User: The target is a bacterial acylphosphatase: MVSSTSTQKVQITVFGDVQAVGFRFTAIEVARGLGLTGWVRNNRDGSVQIVAEGQKEPLENLITWAKKGPPLARVDEIKTEWQEATGEFYEFQVSYQ

The starting minibinder is: QPLRDAATLEELEAYYFVALEATGITDPRAAERGLRAVRRMYRSGERDPDEIFDAAYRAIRRQ

Modelled complex:
Amino acid sequence: MVSSTSTQKVQITVFGDVQAVGFRFTAIEVARGLGLTGWVRNNRDGSVQIVAEGQKEPLENLITWAKKGPPLARVDEIKTEWQEATGEFYEFQVSYQ
Amino acid sequence: QPLRDAATLEELEAYYFVALEATGITDPRAAERGLRAVRRMYRSGERDPDEIFDAAYRAIRRQ
Repeated sequence: MVSSTSTQKVQITVFGDVQAVGFRFTAIEVARGLGLTGWVRNNRDGSVQIVAEGQKEPLENLITWAKKGPPLARVDEIKTEWQEATGEFYEFQVSYQ
Repeated sequence: QPLRDAATLEELEAYYFVALEATGITDPRAAERGLRAVRRMYRSGERDPDEIFDAAYRAIRRQ
């Protein structure tokens, strides 16, 4: 299916020393400041996962931020996967699921 | 580099302000609510920075 809007979706997985450093706390406010919707969570394998929808340039800015993370994070690797946006999100929040 | 398990309250408060500054939040009342949440969680015995900062986030946004 080809998206008929400018809204896009990306899944970002951040690997490294990235939990217990305020990653979720800072990611939410960065994403909200960029006008993005979606969520962030800690994965069991120690990575941080972000799913975001919005305009392409803000999404690219979020990816660029995630490569560094908050000040105490050490980001070793980031995986991105662009996906078809569904418009399913109305805010940006922490996911506990 | 993650915060150590035995981080003092002072260290957690200092990092809270560093992390808050990185978010761009400037509302001093919201910042104070988050700080109070950090203190409350620490006093209750919580030492996981992720749990402490989740509580701070909820306080900033007024859940």

Where do they meet?

Reply: Binder helices 1 and 3 lie against the target helix bearing Arg24, Phe25, Ile28, Glu29 and Arg32. Target loops around Ala20, Leu72 and Tyr96 extend the site. None of these binders has been made or assayed; all structures and outcomes are computed.

User: Each design builds on the best so far, the incumbent, and is compared with it. What does changing binder tyrosine 57 to glutamine do?

Reply: It gives a large predicted gain and becomes the incumbent. This helix 3 position still rests against target Phe25 and Ile28, but its hydrogen bond moves from target Arg32 to Glu29. The slimmer, flexible amide may fit this partly polar surface more easily than a ring.

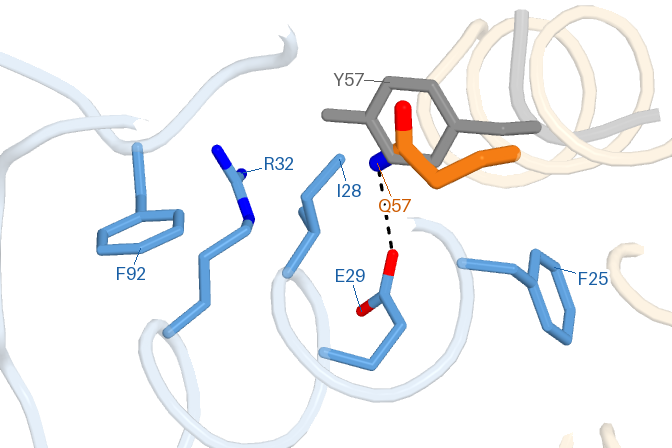
Tyrosine 57 to glutamine, with the old side chain gray, the new one orange, and target residues including Phe25, Glu29 and Arg32 blue. Only one of the repeated predictions is pictured each time, with dashes for its possible hydrogen bonds; only those that persist from model to model count as bonds in the text.

User: What about alanine 19 to serine, phenylalanine 53 to tyrosine and arginine 61 to tryptophan?

Reply: The calculation strongly disfavors them and finds no reliable binding arrangement. Two nonpolar contacts with target Phe25 acquire hydroxyls, and the charge that pairs with target Glu29 disappears. Any of these could be responsible.

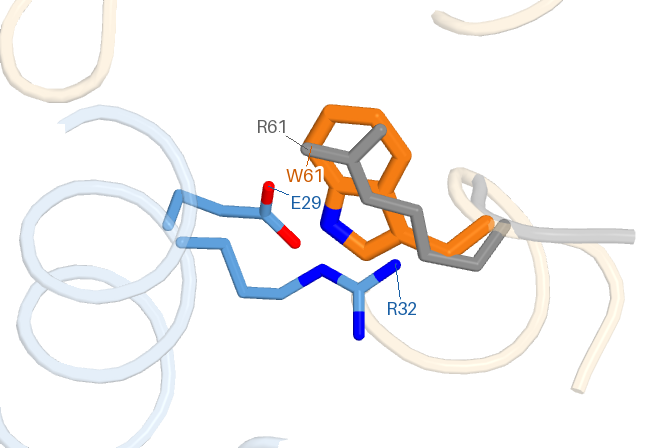
Arginine 61 to tryptophan, overlaid on the incumbent's pose beside target Glu29 and Arg32.

User: And alanine 56 to glycine with glutamine 57 to phenylalanine?

Reply: The predicted loss is large, and the binder's placement becomes uncertain. Ala56 only grazes target Phe25, but glycine may loosen helix 3, while phenylalanine cannot keep glutamine's hydrogen bond to target Glu29.

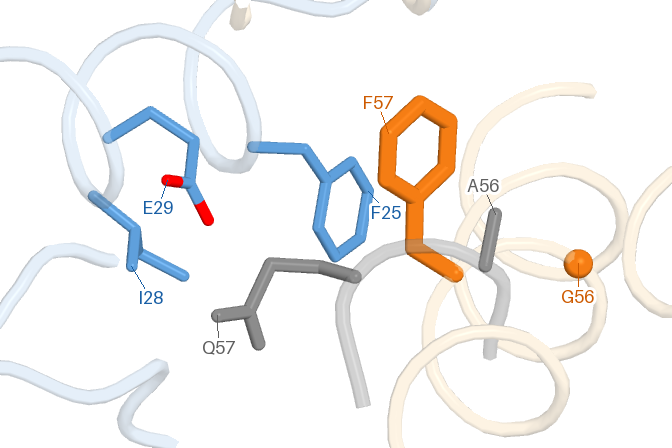
Glutamine 57 to phenylalanine and alanine 56 to glycine, near target Phe25, Ile28 and Glu29.

User: How does glutamine 57 to isoleucine fare alone?

Reply: It is predicted to be very damaging, leaving no dependable pose. Isoleucine offers target Glu29 no hydrogen bond, and its branch near the backbone may fit poorly against target Phe25 and Ile28.

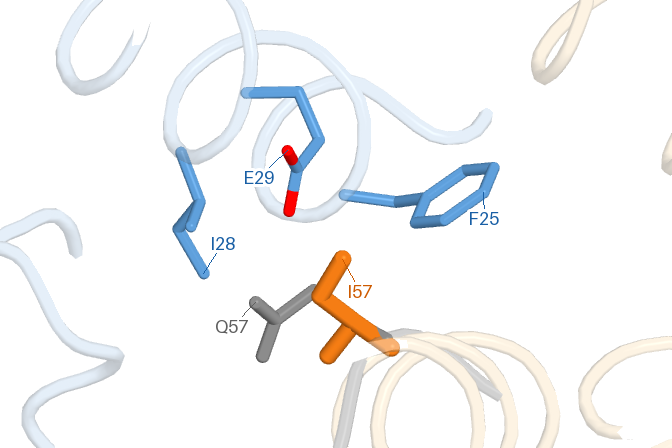
Glutamine 57 to isoleucine, beside target Phe25, Ile28 and Glu29.

User: What of aspartate 50 to valine, aspartate 54 to valine and alanine 56 to isoleucine?

Reply: The predicted effect is strongly negative, with no trustworthy complex. In the incumbent, Asp50 hydrogen-bonds to the target's Ala20 backbone and Asn42, while Asp54 pairs with target Arg24 and bonds to Tyr96. Valine side chains can do none of this, a plausible cause, though the added bulk at 56 may contribute.

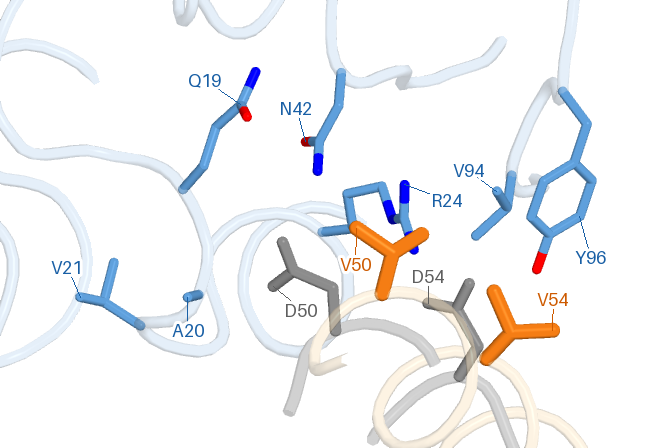
Aspartates 50 and 54 to valine, overlaid on the incumbent's pose near target Ala20, Arg24, Asn42 and Tyr96.

User: And glutamate 51 to lysine?

Reply: This is a predicted loss. A salt bridge from helix 3 to target Arg24 gives way to a glancing contact, presumably because both side chains are now positive. Elsewhere, binder Leu3 leaves target Leu72, and binder Tyr15 releases target Val21.

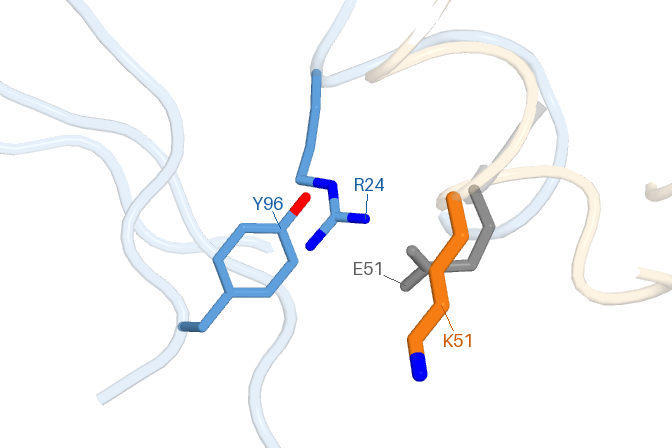
Glutamate 51 to lysine, beside target Arg24 and Tyr96.

User: What happens with leucine 20 to phenylalanine and aspartate 50 to valine?

Reply: The pair is heavily disfavored by the calculation, which cannot place the binder reliably. Leu20, on helix 1, only brushes target Phe25, so losing Asp50's hydrogen bonds seems the likelier cause, although neither substitution is isolated.

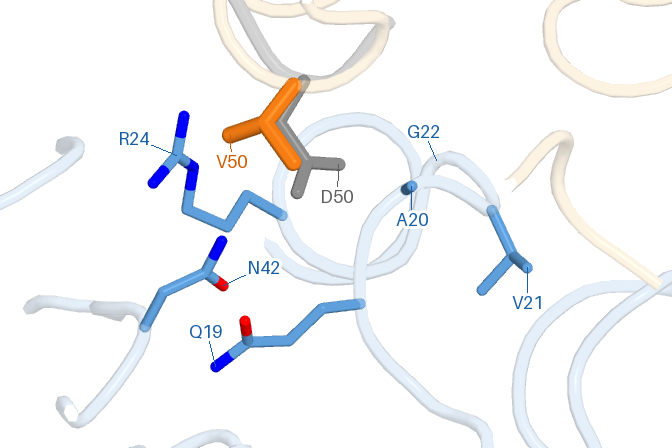
Aspartate 50 to valine, overlaid on the incumbent's pose near target Ala20, Arg24 and Asn42.

User: What about arginine 61 to asparagine?

Reply: It is predicted to be tolerated, with about no change, so the incumbent stays. At this end of helix 3, a salt bridge to target Glu29 becomes a hydrogen bond, while a positive charge beside target Arg32 disappears. Lost attraction and relieved repulsion may cancel.

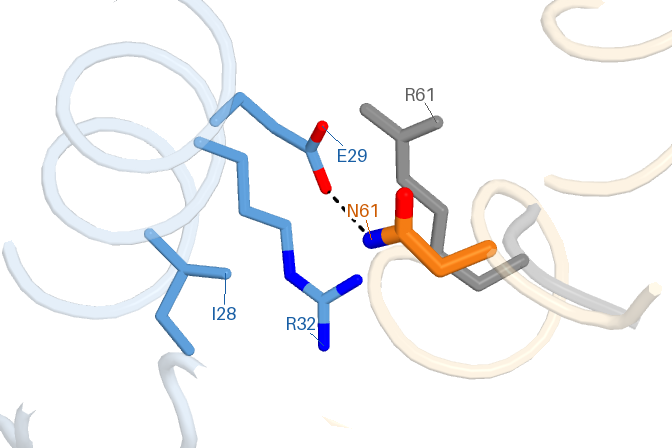
Arginine 61 to asparagine, beside target Ile28, Glu29 and Arg32.

User: And alanine 19 to leucine, phenylalanine 53 to leucine and glutamine 57 to aspartate?

Reply: Together they bring a large predicted gain, and all three carry forward. Leu19 and Leu53 meet target Phe25 from helices 1 and 3, one growing as the other shrinks and leaves target Gly22. Asp57 loses the hydrogen bond to target Glu29 and puts a like charge beside it. Better packing around the ring may outweigh that cost, but the credit belongs to the set.

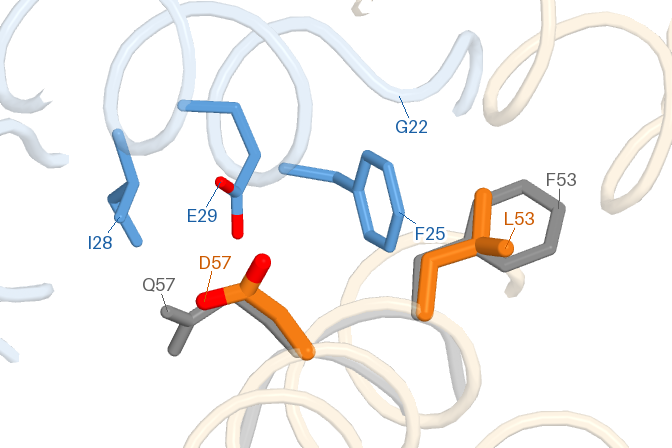
Glutamine 57 to aspartate and phenylalanine 53 to leucine, near target Gly22, Phe25 and Glu29.

User: What of leucine 20 to phenylalanine with aspartate 57 to glutamine?

Reply: The predicted effect is positive, making this the incumbent. Gln57 regains contact with target Ile28 and the hydrogen bond to Glu29, and binder Arg61 forms a salt bridge with that glutamate. Phe20, like leucine, only skims target Phe25. Relief of charge repulsion is a reasonable explanation, though Phe20 may contribute.

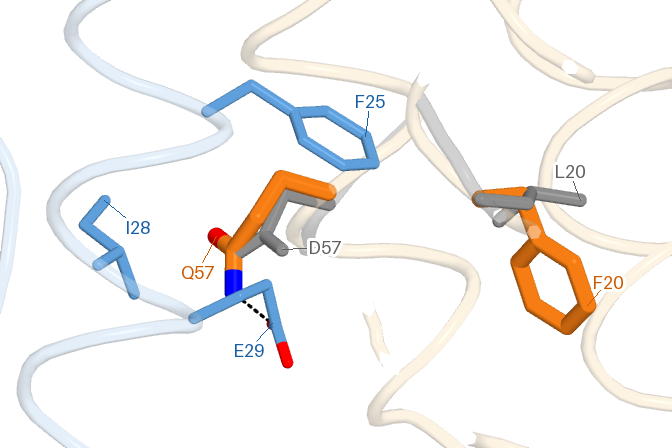
Aspartate 57 to glutamine and leucine 20 to phenylalanine, near target Phe25, Ile28 and Glu29.

User: How about glutamine 1 to leucine, isoleucine 25 to threonine and alanine 56 to proline?

Reply: They are predicted to be very damaging, and the binder sits differently. Its first residue moves from near target Asp17 to the edge of the target helix, its loop residue Thr25 has no lasting contact, and Pro56 meets target Tyr96. Proline may distort helix 3, since it cannot donate a backbone hydrogen bond.

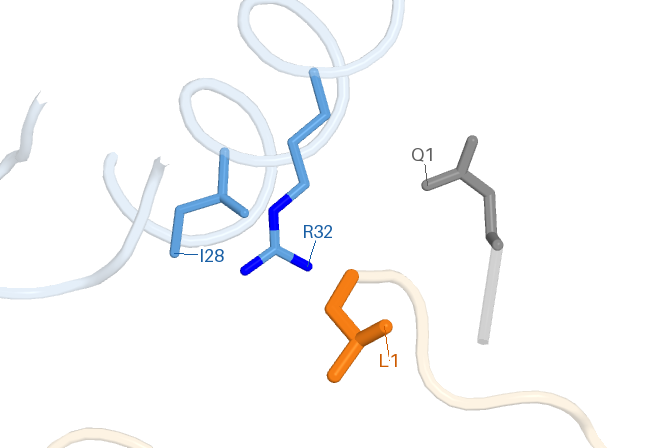
Glutamine 1 to leucine near target Ile28 and Arg32, with the old binder overlaid on the new pose.

User: And leucine 3 to aspartate, leucine 53 to alanine and glutamine 57 to methionine?

Reply: A large loss is predicted, with no clear docking position. The substitutions put a charge where Leu3 meets target Leu72, shrink a contact with target Phe25 and remove the amide that bonds to target Glu29. Their separate costs are unknown.

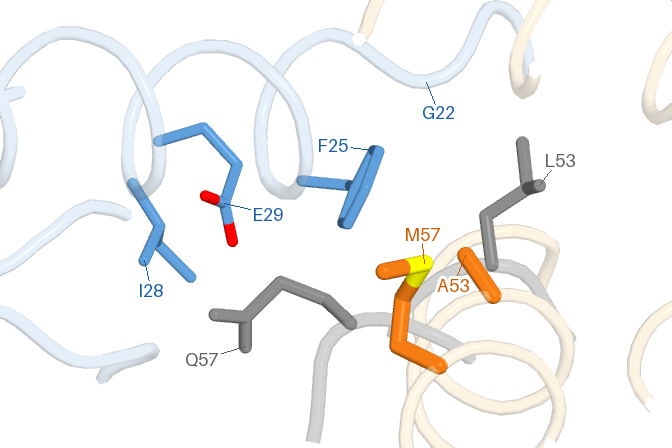
Glutamine 57 to methionine and leucine 53 to alanine, near target Phe25 and Glu29.

User: What about threonine 23 to arginine with arginine 61 to glutamine?

Reply: The calculation strongly disfavors this design and leaves its pose unresolved. Both positions contact target Glu29 in the incumbent. Glutamine gives up the salt bridge, and a long arginine on helix 1 may lack room to replace it.

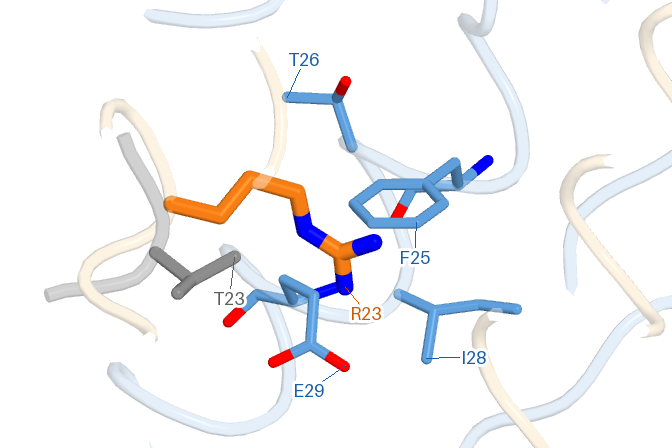
Threonine 23 to arginine, overlaid on the incumbent's pose near target Phe25, Thr26 and Glu29.

User: And alanine 14 to arginine, threonine 23 to valine and glutamine 57 to histidine?

Reply: The predicted effect is negative. Arg14 makes no persistent contact, Val23 adds packing against target Phe25 and Thr26, and His57 keeps glutamine's partners. Binder Asp50 loses a hydrogen bond to the target's Val21 backbone, but contacts at the substituted positions do not explain the result.

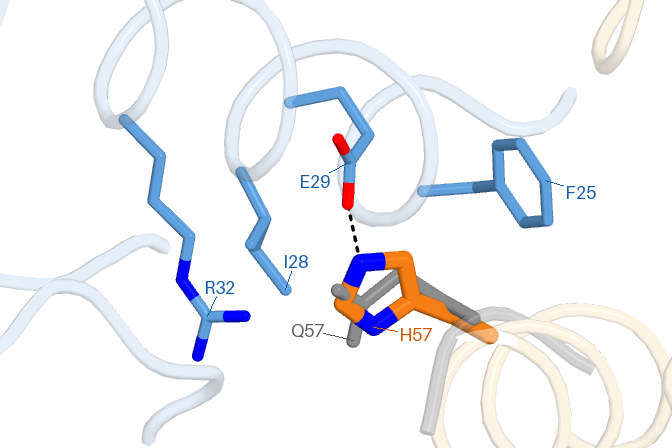
Glutamine 57 to histidine, beside target Phe25, Ile28 and Glu29.

User: What does proline 49 to leucine do?

Reply: It produces a large predicted loss. Leucine reaches target Val21 as well as Ala20, but neighboring binder Asp50 loses its hydrogen bonds to the target backbone at Val21 and Gly22, while gaining a salt bridge to Arg24. Proline may shape the start of helix 3 so that Asp50 meets that loop.

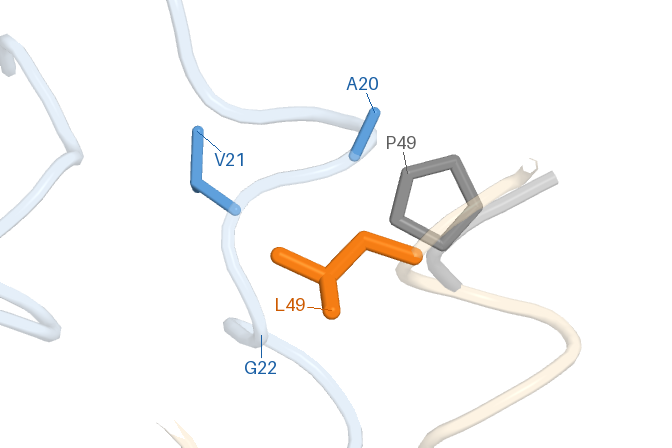
Proline 49 to leucine, beside target Ala20, Val21 and Gly22.

User: How about tyrosine 16 to valine with arginine 61 to glutamine?

Reply: They are predicted to be highly damaging, and no convincing complex emerges. Valine may be too short to replace Tyr16 against target Phe25. Glutamine also forfeits the salt bridge to target Glu29, though asparagine is tolerated at 61 in an earlier design.

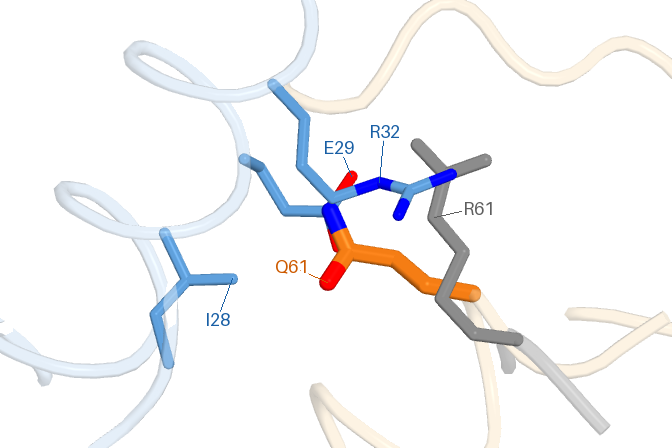
Arginine 61 to glutamine, overlaid on the incumbent's pose near target Glu29 and Arg32.

User: And glutamate 51 to glutamine with leucine 53 to methionine?

Reply: The predicted effect is sharply negative, with the binding geometry in doubt. Although both substitutions are conservative, one neutralizes a partner of target Arg24 and the other puts a more flexible chain against target Phe25. Either could matter.

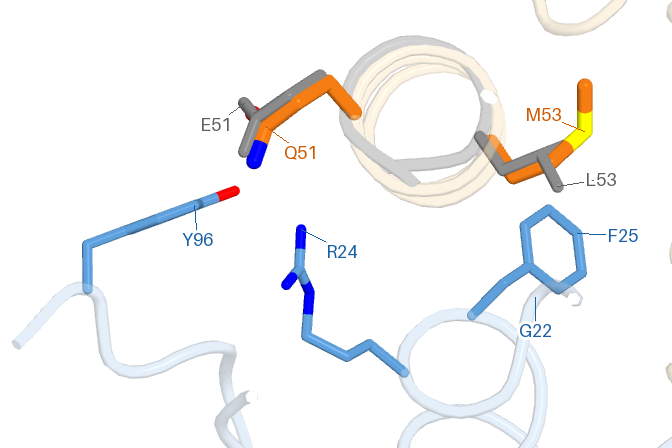
Glutamate 51 to glutamine and leucine 53 to methionine, overlaid on the incumbent's pose near target Arg24 and Phe25.

User: What of proline 49 to leucine with glutamine 57 to tyrosine?

Reply: This design is strongly disfavored by the calculation. Tyr57 keeps glutamine's contacts, including the hydrogen bond to target Glu29. Leu49 again reaches target Val21, which loses its bond to binder Asp50 and its packing with binder Tyr15. Leu49 alone gives a large predicted loss, so it may suffice here.

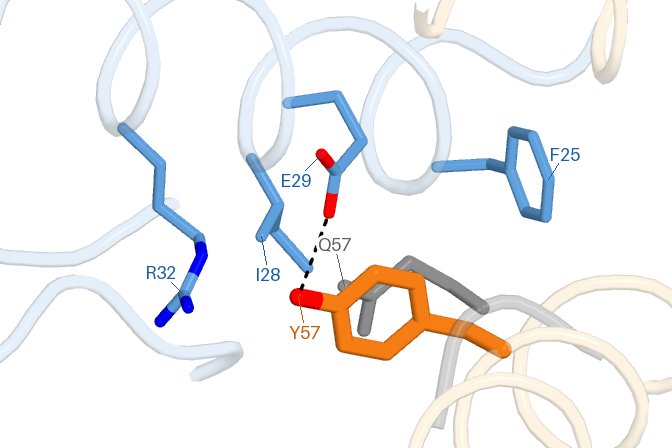
Glutamine 57 to tyrosine, beside target Phe25, Ile28 and Glu29.

User: Which design ranks highest overall?

Reply: The one carrying alanine 19 to leucine, leucine 20 to phenylalanine, phenylalanine 53 to leucine and tyrosine 57 to glutamine. It shows a large predicted gain over the start, and its interface is modelled with confidence. Its sequence is: QPLRDAATLEELEAYYFVLFEATGITDPRAAERGLRAVRRMYRSGERDPDEILDAAQRAIRRQ

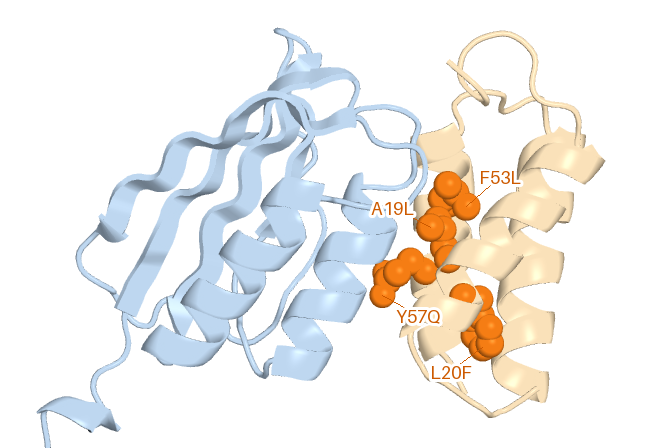
The final complex, with the target pale blue, the binder pale orange and side chains that differ from the start as orange spheres.

User: What does this target want from a binder?

Reply: The predictions favor nonpolar packing around target Phe25, supplied by binder Tyr16, Leu19, Leu53 and Ile60, with binder Leu3 and Tyr15 covering target Leu72. They also favor Pro49 followed by acidic residues: Asp50 for the target backbone from Ala20 to Gly22 and for Asn42, and Glu51 and Asp54 for target Arg24. At binder position 57, glutamine combines packing with a hydrogen bond to target Glu29 and outranks tyrosine and isoleucine in direct comparisons. Position 61 accepts arginine or asparagine where compared.

The calculations argue against leucine at 49 and a positive charge at 51. Less directly, combined substitutions warn against removing the interface aspartates, trimming Tyr16 or Leu53, or putting glycine or proline in the middle of helix 3.